A glutamate flanked by arginines and leucines marks the helical site on this target, a MerR family transcriptional regulator from Actinomycetota. An 83-residue minibinder rests against it, mainly through its third helix. All structures and binding effects here are computed, not measured.

Target: MTPTLPSVAPNSGPVSLRISEAAAQAGTSTRTLRYYEELGLLRPSRHSVGGARRYTEDDVARLRRIRELQELLGFDLGEIGDILRNEDQLAELRNEVQAGVTPERHRQILDEAMEINNRLRALVRAKQDRLQVMMQELEAKARRYRARFKELDTGSGAASRSRASG

Starting binder: SEVRRRFDEVLDEARRFVREHLGGRPKLAAFFEEPLDSAERRFNRAAASGAAGGAAEEEVLNKLSFIFSVAERYFREQRDNPL

Predicted structure:
Amino acid sequence: MTPTLPSVAPNSGPVSLRISEAAAQAGTSTRTLRYYEELGLLRPSRHSVGGARRYTEDDVARLRRIRELQELLGFDLGEIGDILRNEDQLAELRNEVQAGVTPERHRQILDEAMEINNRLRALVRAKQDRLQVMMQELEAKARRYRARFKELDTGSGAASRSRASG
Amino acid sequence: SEVRRRFDEVLDEARRFVREHLGGRPKLAAFFEEPLDSAERRFNRAAASGAAGGAAEEEVLNKLSFIFSVAERYFREQRDNPL
């Protein structure tokens, strides 16, 4: 299941990059960039007159955002797709406010933005909860190891008396 | 070496940026300081190994530059959200 994340197109970076240039600017490989396209995480690319795929500064920024979510925050690509869909919705609302809105529309936008933000918070909370389970298990192991040390120290006294050091 | 010099410059710049612009939010600053420190350790390991004409060092420099760019974006977004 591949989430589709169309953005309103201004692929409007004035710069038109080939795939190798876009990948290099994002600090990734062309193979990785193609993979993200295949998964629907990037906007549909444009093609030059000769059919070569072309990318904008917005595409590079998107690639960097995917890298951040994966490499620094540890989300998988499905989670990243969900996050990006919600972030795209917030970006659209932000653009509408910047273009000018009535106070009544602005209130509606804030209500919508809050709902989107709550969905994003839920996605992050789910990951936090999974990591907390792991932390709790590690803490339980630490407690168990400390108890075992105490057992060995008590039994060590007995074992030392029973082991002739001769 | 040339890649060592570039790495040291970028690392110093990134550390200064985090301290100066994100230091008022200690948890956020720490979030970036950890991977910057890790990048330094990884670079030193890669340089000590002597492998492959500096390719491993360049990869770590790429990661360092990326971490820095993320810190810069956090600062801008903190400042610039119209919502």
């Amino acid at each position: 299941m591949t989430p589709t994340l169309p953005s309103v197109a201004p692929n409007s970076g004035p710069v038109s990059l080939r795939i190798s240039e876009a990948a290099a600017q994002a600090g990734t490989s062309t193979r990785t960039l193609r993979y993200y396209e295949e998964l629907g995480l990037l906007r549909p690319s444009r093609h030059s007159v000769g059919g070569a795929r072309r990318y904008t500064e917005d595409d590079v920024a998107r690639l960097r955002r995917i890298r951040e979510l994966q490499e620094l925050l540890g989300f998988d690509l499905g989670e990243i797709g969900d996050i990006l869909r919600n972030e795209d919705q917030l970006a659209e609302l932000r653009n509408e406010v910047q273009a000018g809105v009535t106070p009544e529309r602005h209130r509606q936008i804030l209500d919508e933005a809050m709902e989107i933000n709550n969905r994003l918070r839920a996605l992050v909370r789910a990951k936090q909860d999974r990591l907390q389970v792991m932390m709790q298990e590690l803490e339980a192991k630490a407690r168990r190891y400390r108890a075992r040390f105490k057992e060995l120290d008590t039994g060590s006294g007995a074992a030392s008396r029973s082991r002739a050091s001769g | 070496s040339e890649v060592r010099r570039r790495f040291d410059e970028v690392l110093d710049e990134a550390r200064r940026f985090v301290r100066e612009h994100l230091g008022g939010r200690p948890k956020l600053a720490a979030f970036f300081e950890e991977p910057l420190d890790s990048a330094e350790r990884r670079f030193n390991r890669a340089a000590a190994s002597g492998a492959a004409g500096g390719a491993a060092e360049e990869e770590v420099l790429n990661k360092l530059s990326f971490i820095f760019s993320v810190a810069e974006r956090y600062f801008r977004e903190q400042r610039d959200n119209p919502l």

That glutamate, target Glu68, meets binder Phe66, Val70, Arg73 and Tyr74. Each candidate makes substitutions in the running best, initially the starting binder, and only improvements are carried forward.

## Candidate 1

Binder Ile67 grazes target Leu72, Arg73 forms a salt bridge with target Glu68 near Arg65, and Pro82 rests on target Arg94 and Gln98. How do Ile67Thr, Arg73Ile and Pro82Ala alter recognition?

Result: Predicted recognition worsens sharply, with no reliable placement of the binder. Losing the salt bridge may contribute, though no substitution is isolated.

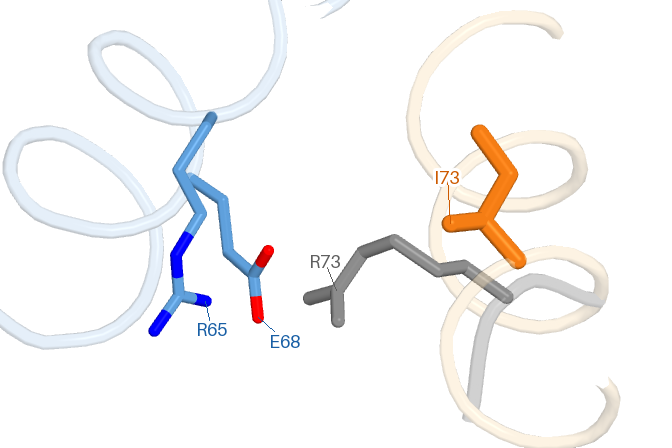
Arg73Ile overlaid on the earlier pose near target Arg65 and Glu68, with the old side chain gray, the new orange and target residues blue. Each close-up shows one of several predicted models, with close polar atoms joined by dashes; the description keeps to bonds found in a majority of the models.

## Candidate 2

Binder Pro35 (helix 2) and Phe75 (helix 3) make no lasting target contact. Would Pro35His and Phe75Tyr be worth keeping?

Result: Yes, predicted binding improves, and both join the running best. His35 lies against target Leu72 and hydrogen-bonds to its backbone, binder Phe31 also reaches that leucine, and Tyr75 stays unengaged. Histidine is the likelier contributor, since it can donate a hydrogen bond and proline cannot.

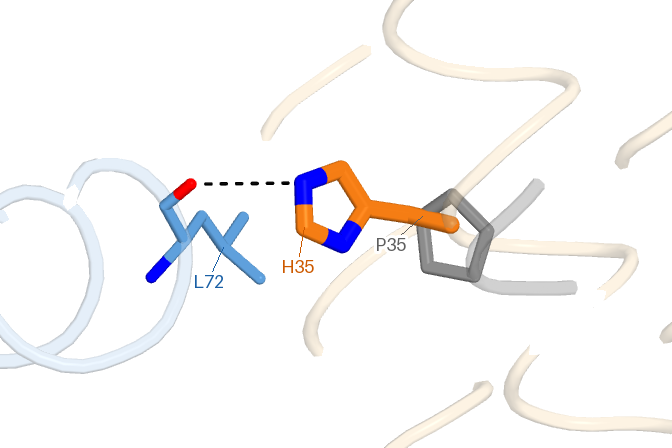
Pro35His beside target Leu72.

## Candidate 3

In the binder's tail, Asp80 has no stable partner and Leu83 leans on target Arg94. Should Asp80Glu with Leu83Asn be avoided?

Result: Yes, predicted binding drops steeply, leaving no convincing complex. Polar asparagine may replace leucine's nonpolar packing poorly.

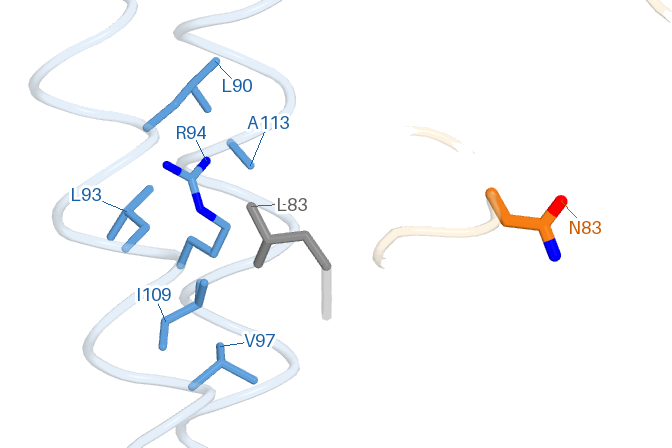
Leu83Asn on the earlier pose, among target Leu90, Leu93, Arg94 and Val97.

## Candidate 4

Binder Tyr74 hydrogen-bonds to target Glu68, Arg79 (helix 3) is unengaged, and Leu83 meets target Arg94. How do Tyr74Trp, Arg79Lys and Leu83Lys change recognition?

Result: Modelled recognition is far worse, and the binder's position is uncertain. Removing the tyrosine hydroxyl or bringing a positive charge near target Arg94 could be responsible.

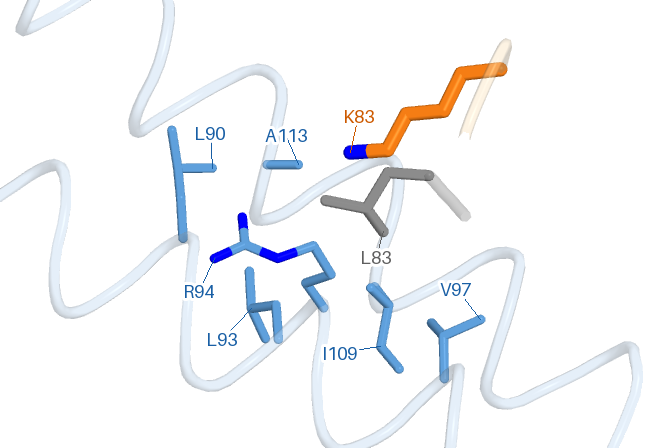
Leu83Lys on the earlier pose, among target Leu90, Leu93, Arg94 and Val97.

## Candidate 5

Binder Phe66 nestles among target Arg64, Arg67, Glu68 and Leu72, while Leu83 touches target Arg94. If adopted, would Phe66Gln and Leu83Phe be worth keeping?

Result: No, expected binding declines greatly, and no dependable arrangement emerges. Position 83 stays hydrophobic, so suspicion falls more on the ring lost at 66.

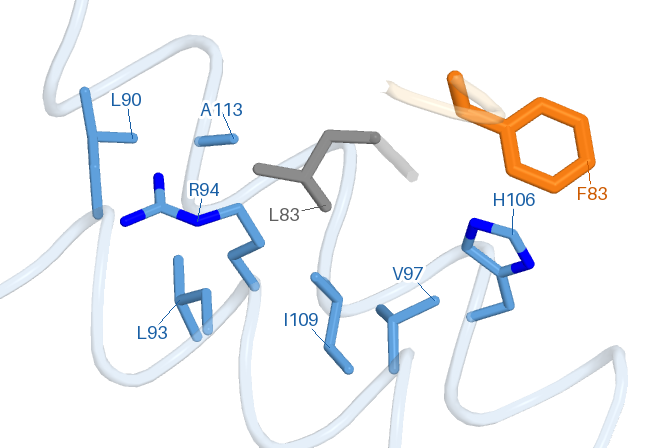
Leu83Phe on the earlier pose, near target Leu93, Arg94, Val97 and His106.

## Candidate 6

Binder Ser69 (helix 3) lacks a regular partner, and Leu83 still rests on target Arg94. Should Ser69Ala with Leu83Trp be avoided?

Result: No, the pair boosts predicted binding and is carried forward. Trp83 fits against target Leu93, Arg94, Val97 and Ala113, with a backbone hydrogen bond to target His106. Binder Pro82 regains target Gln98, a contact lost in candidate 2, while Ala69 only brushes target Pro6. The broad indole probably supplies most of the gain by covering this largely nonpolar patch.

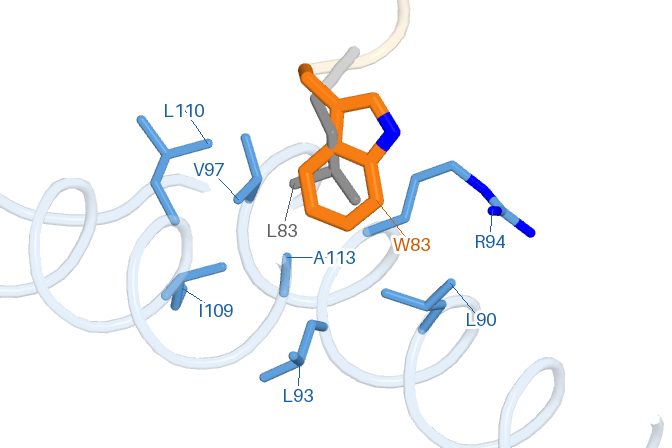
Leu83Trp among target Leu90, Leu93, Arg94, Val97, Ile109, Leu110 and Ala113.

## Candidate 7

Binder Ile67 skims target Leu72, and Val70 sits against target Glu68 and Leu72. How do Ile67Lys and Val70Phe affect recognition?

Result: Computed recognition worsens greatly, with no trustworthy pose. A charge beside leucine may be unwelcome, or phenylalanine may overfill valine's space.

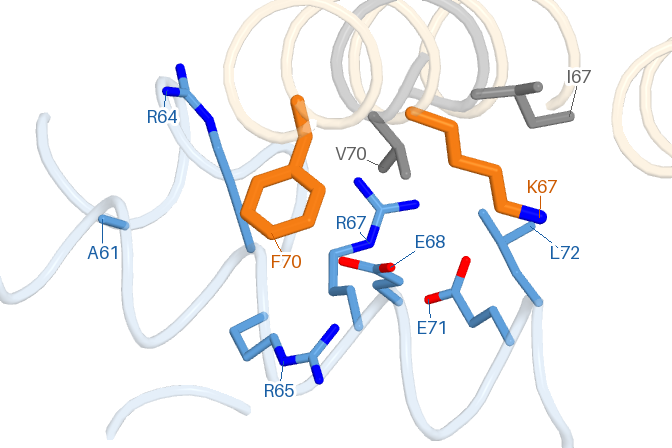
Val70Phe and Ile67Lys on the earlier pose, near target Arg64, Glu68, Glu71 and Leu72.

## Candidate 8

Binder Phe66 contacts target Arg64, Arg67, Glu68 and Leu72, and Pro82 contacts target Arg94 and Gln98. Would Phe66Tyr and Pro82Gln be worth adopting?

Result: No, predicted binding falls heavily, and the binder cannot be placed reliably. The added hydroxyl may fit badly, or the tail may loosen without proline.

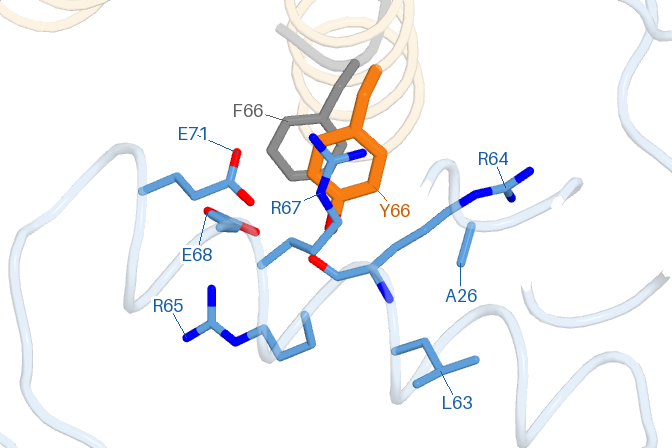
Phe66Tyr on the earlier pose, near target Ala26, Leu63, Arg64, Arg67 and Glu68.

## Candidate 9

Binder His35 touches target Leu72 and bonds to its backbone, while Tyr74 hydrogen-bonds to target Glu68. Should His35Tyr with Tyr74His be avoided?

Result: Not necessarily; the pair is about neutral for predicted binding, and the running best stands. The pose differs, however: Tyr35 hydrogen-bonds to target Glu38 and lies against it and Leu39, while His74 grazes target Gln70. New contacts may offset the lost ones.

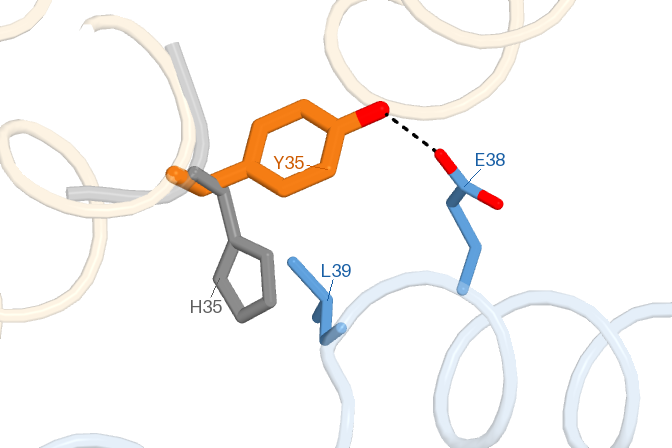
His35Tyr near target Glu38 and Leu39, with the old binder overlaid on the new pose.

## Candidate 10

Binder Asn44 (helix 2), Val60 (helix 3) and Asp80 (tail) have no persistent target contacts. How do Asn44Asp, Val60Ala and Asp80Met alter recognition?

Result: Predicted recognition improves, and all three enter the running best. The pose shifts and binder Pro82 leaves target Gln98, but no new residue engages the target steadily. The contacts do not explain the gain.

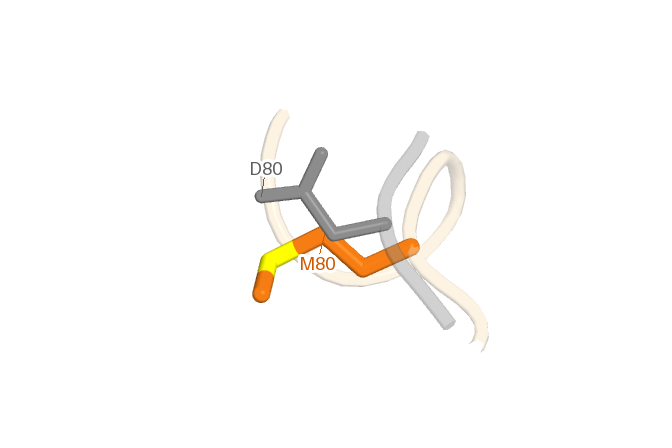
Asp80Met, with no target residue close enough to draw.

## Candidate 11

Binder Phe32 and Ala39, in helix 2, have no steady target partners. Would Phe32Met and Ala39Val be worth keeping?

Result: No, modelled binding declines sharply, without a credible complex. Disturbed packing within the binder is possible, but the contacts offer no explanation.

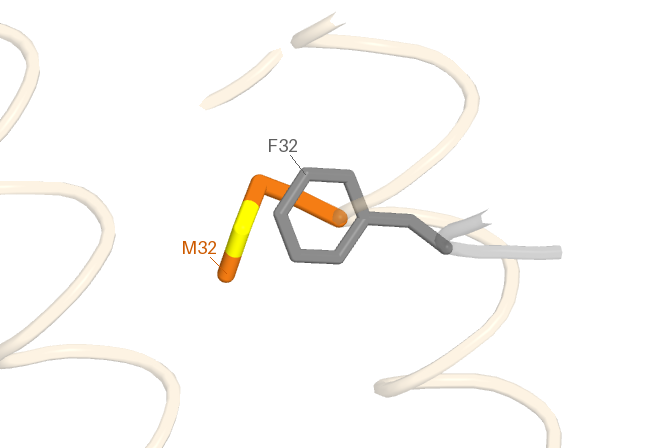
Phe32Met, with no target residue in drawing range.

## Candidate 12

Binder Phe66 remains among target Arg64, Arg67, Glu68 and Leu72, with Pro82 against target Arg94. Should Phe66Tyr with Pro82Ala be avoided?

Result: Yes, predicted binding plunges, and the pose is unresolved. As in candidate 8, a hydroxyl arrives while a rigid proline goes, so either could be at fault.

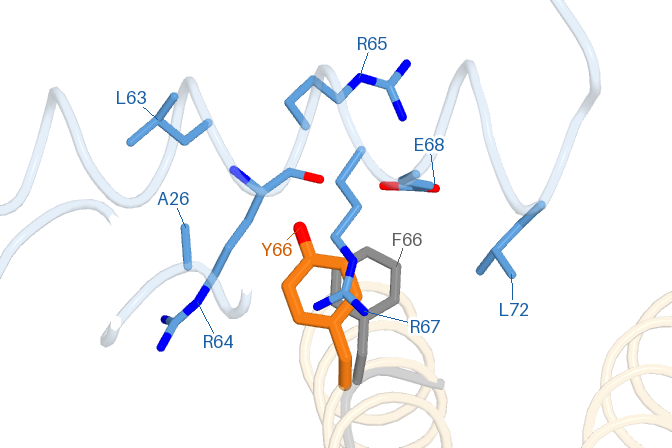
Phe66Tyr on the earlier pose, near target Arg64, Arg67, Glu68 and Leu72.

## Candidate 13

Binder Arg25 (a loop) and Glu57 (helix 3) hold no lasting target contact. How do Arg25Asp and Glu57Met change recognition?

Result: Computed recognition is essentially unchanged, and neither is kept. Both positions remain unengaged, which may be why their charges matter little.

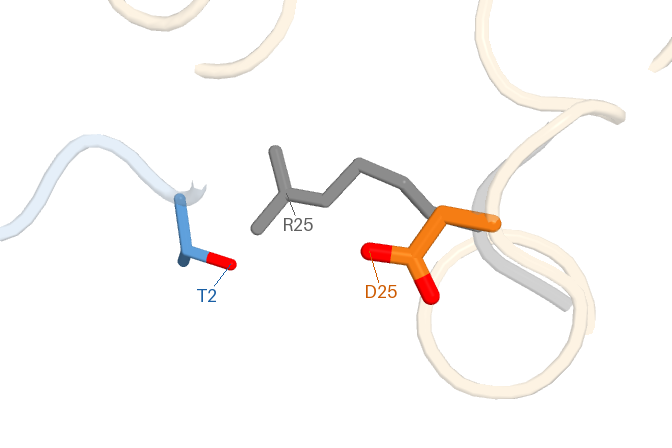
Arg25Asp near target Thr2.

## Candidate 14

Binder Asp12 (helix 1) and Gln78 (helix 3) lack stable target partners. Would Asp12Ala and Gln78Leu be worth adopting?

Result: Not especially; predicted binding barely changes, so the running best stays. The nonpolar replacements apparently find nothing on the target to cover.

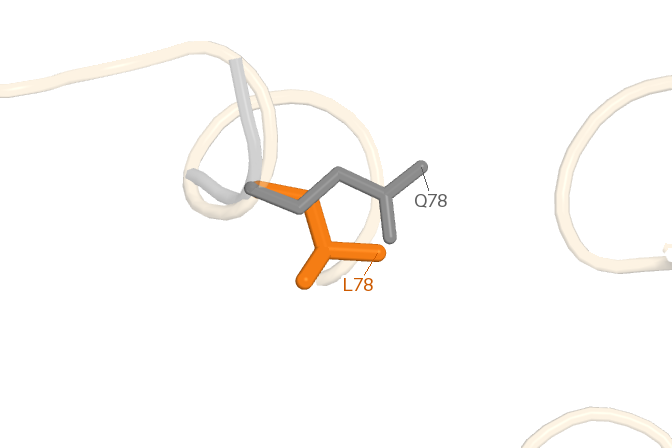
Gln78Leu, with no target residue near enough to show.

## Candidate 15

In binder helix 3, Glu59 is unengaged, Asn62 touches target Gly27 and hydrogen-bonds to target Arg67, and Ile67 brushes target Leu72. Should Glu59Arg, Asn62Thr and Ile67Val together be avoided?

Result: Yes, expected binding drops greatly. The pose shifts, Thr62 loses asparagine's contacts, and binder Trp83 loses its bond to target His106 and its packing against target Leu110. Arg59 stays unengaged and Val67 still grazes target Leu72. Threonine's shorter reach may contribute.

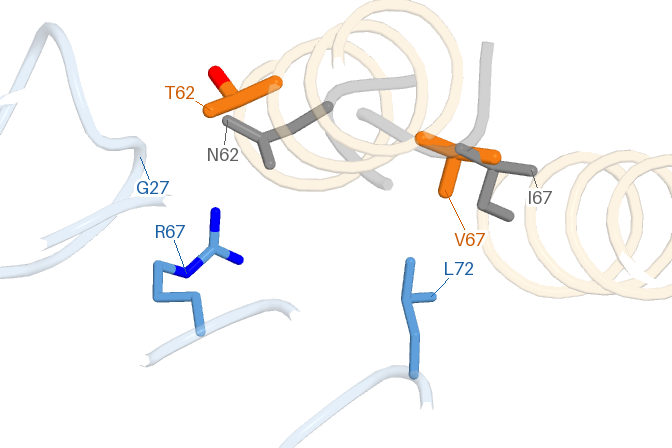
Asn62Thr and Ile67Val with target Gly27, Arg67 and Leu72.

## Candidate 16

Binder His21, Phe32 and Glu59, in helices 1, 2 and 3, make no sustained target contact. How do His21Gln, Phe32Met and Glu59Lys affect recognition?

Result: Predicted recognition is far worse, with no dependable placement. Phe32Met and a positive residue at 59 each recur from earlier losses, suggesting weakened internal packing or repulsion from target Arg67, though neither is isolated.

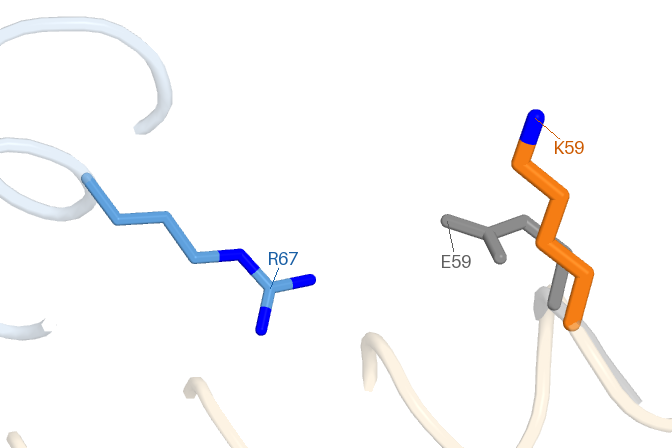
Glu59Lys on the earlier pose, near target Arg67.

## Candidate 17

Binder Ala29 and Glu33 (helix 2) and Arg79 (helix 3) have no regular target partners. Would Ala29Val, Glu33Asn and Arg79Tyr be worth keeping?

Result: Not especially; modelled binding hardly moves, and they are left out. None gains a steady contact, which probably explains the tolerance.

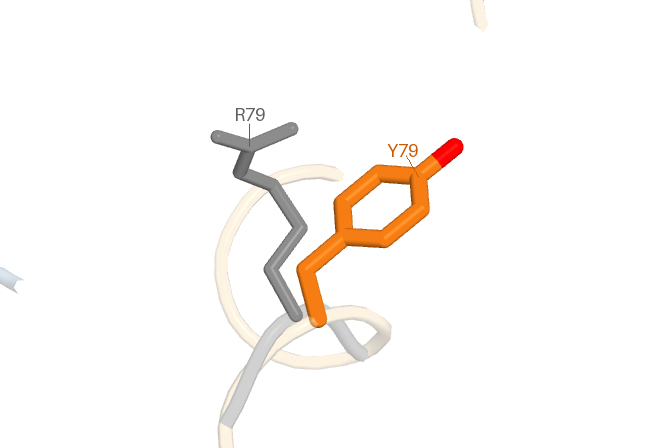
Arg79Tyr, with no target residue close enough to draw.

## What the predictions favor

The overall best is candidate 10, predicted to bind far better than the start. It carries Pro35His, Asn44Asp, Val60Ala, Ser69Ala, Phe75Tyr, Asp80Met and Leu83Trp.

Final binder: SEVRRRFDEVLDEARRFVREHLGGRPKLAAFFEEHLDSAERRFDRAAASGAAGGAAEEEALNKLSFIFAVAERYYREQRMNPW

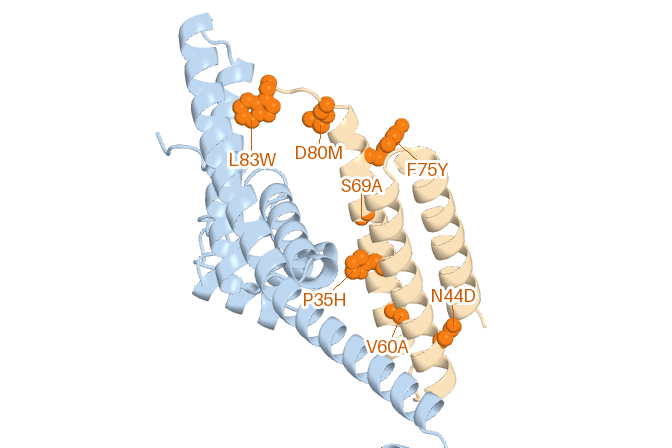
The final complex, with the target pale blue, the binder pale orange and side chains that differ from the start as orange spheres.

The predictions favor a nonpolar centre: binder Phe66 and compact Val70 against target Glu68 and Leu72, and binder Phe31 against target Leu72 and Leu73. Polar side chains surround it. Binder His35 bonds to the target's Leu72 backbone, Asn62 to target Arg67 and Tyr74 to target Glu68, while binder Lys63 and Arg73 form salt bridges with target Glu71 and Glu68, respectively. In the tail, they favor Pro82 against target Arg94 and a large aromatic, Trp83, over target Leu90, Leu93, Arg94, Ile109, Leu110 and Ala113.

They disfavor combinations that put more polar side chains at binder position 66, asparagine or lysine at 83, bulk at 70 or positive charge at 59, or that replace binder Phe32, Asn62, Ile67, Arg73 or Pro82. Because substitutions always come in groups here, each single-position preference remains an inference.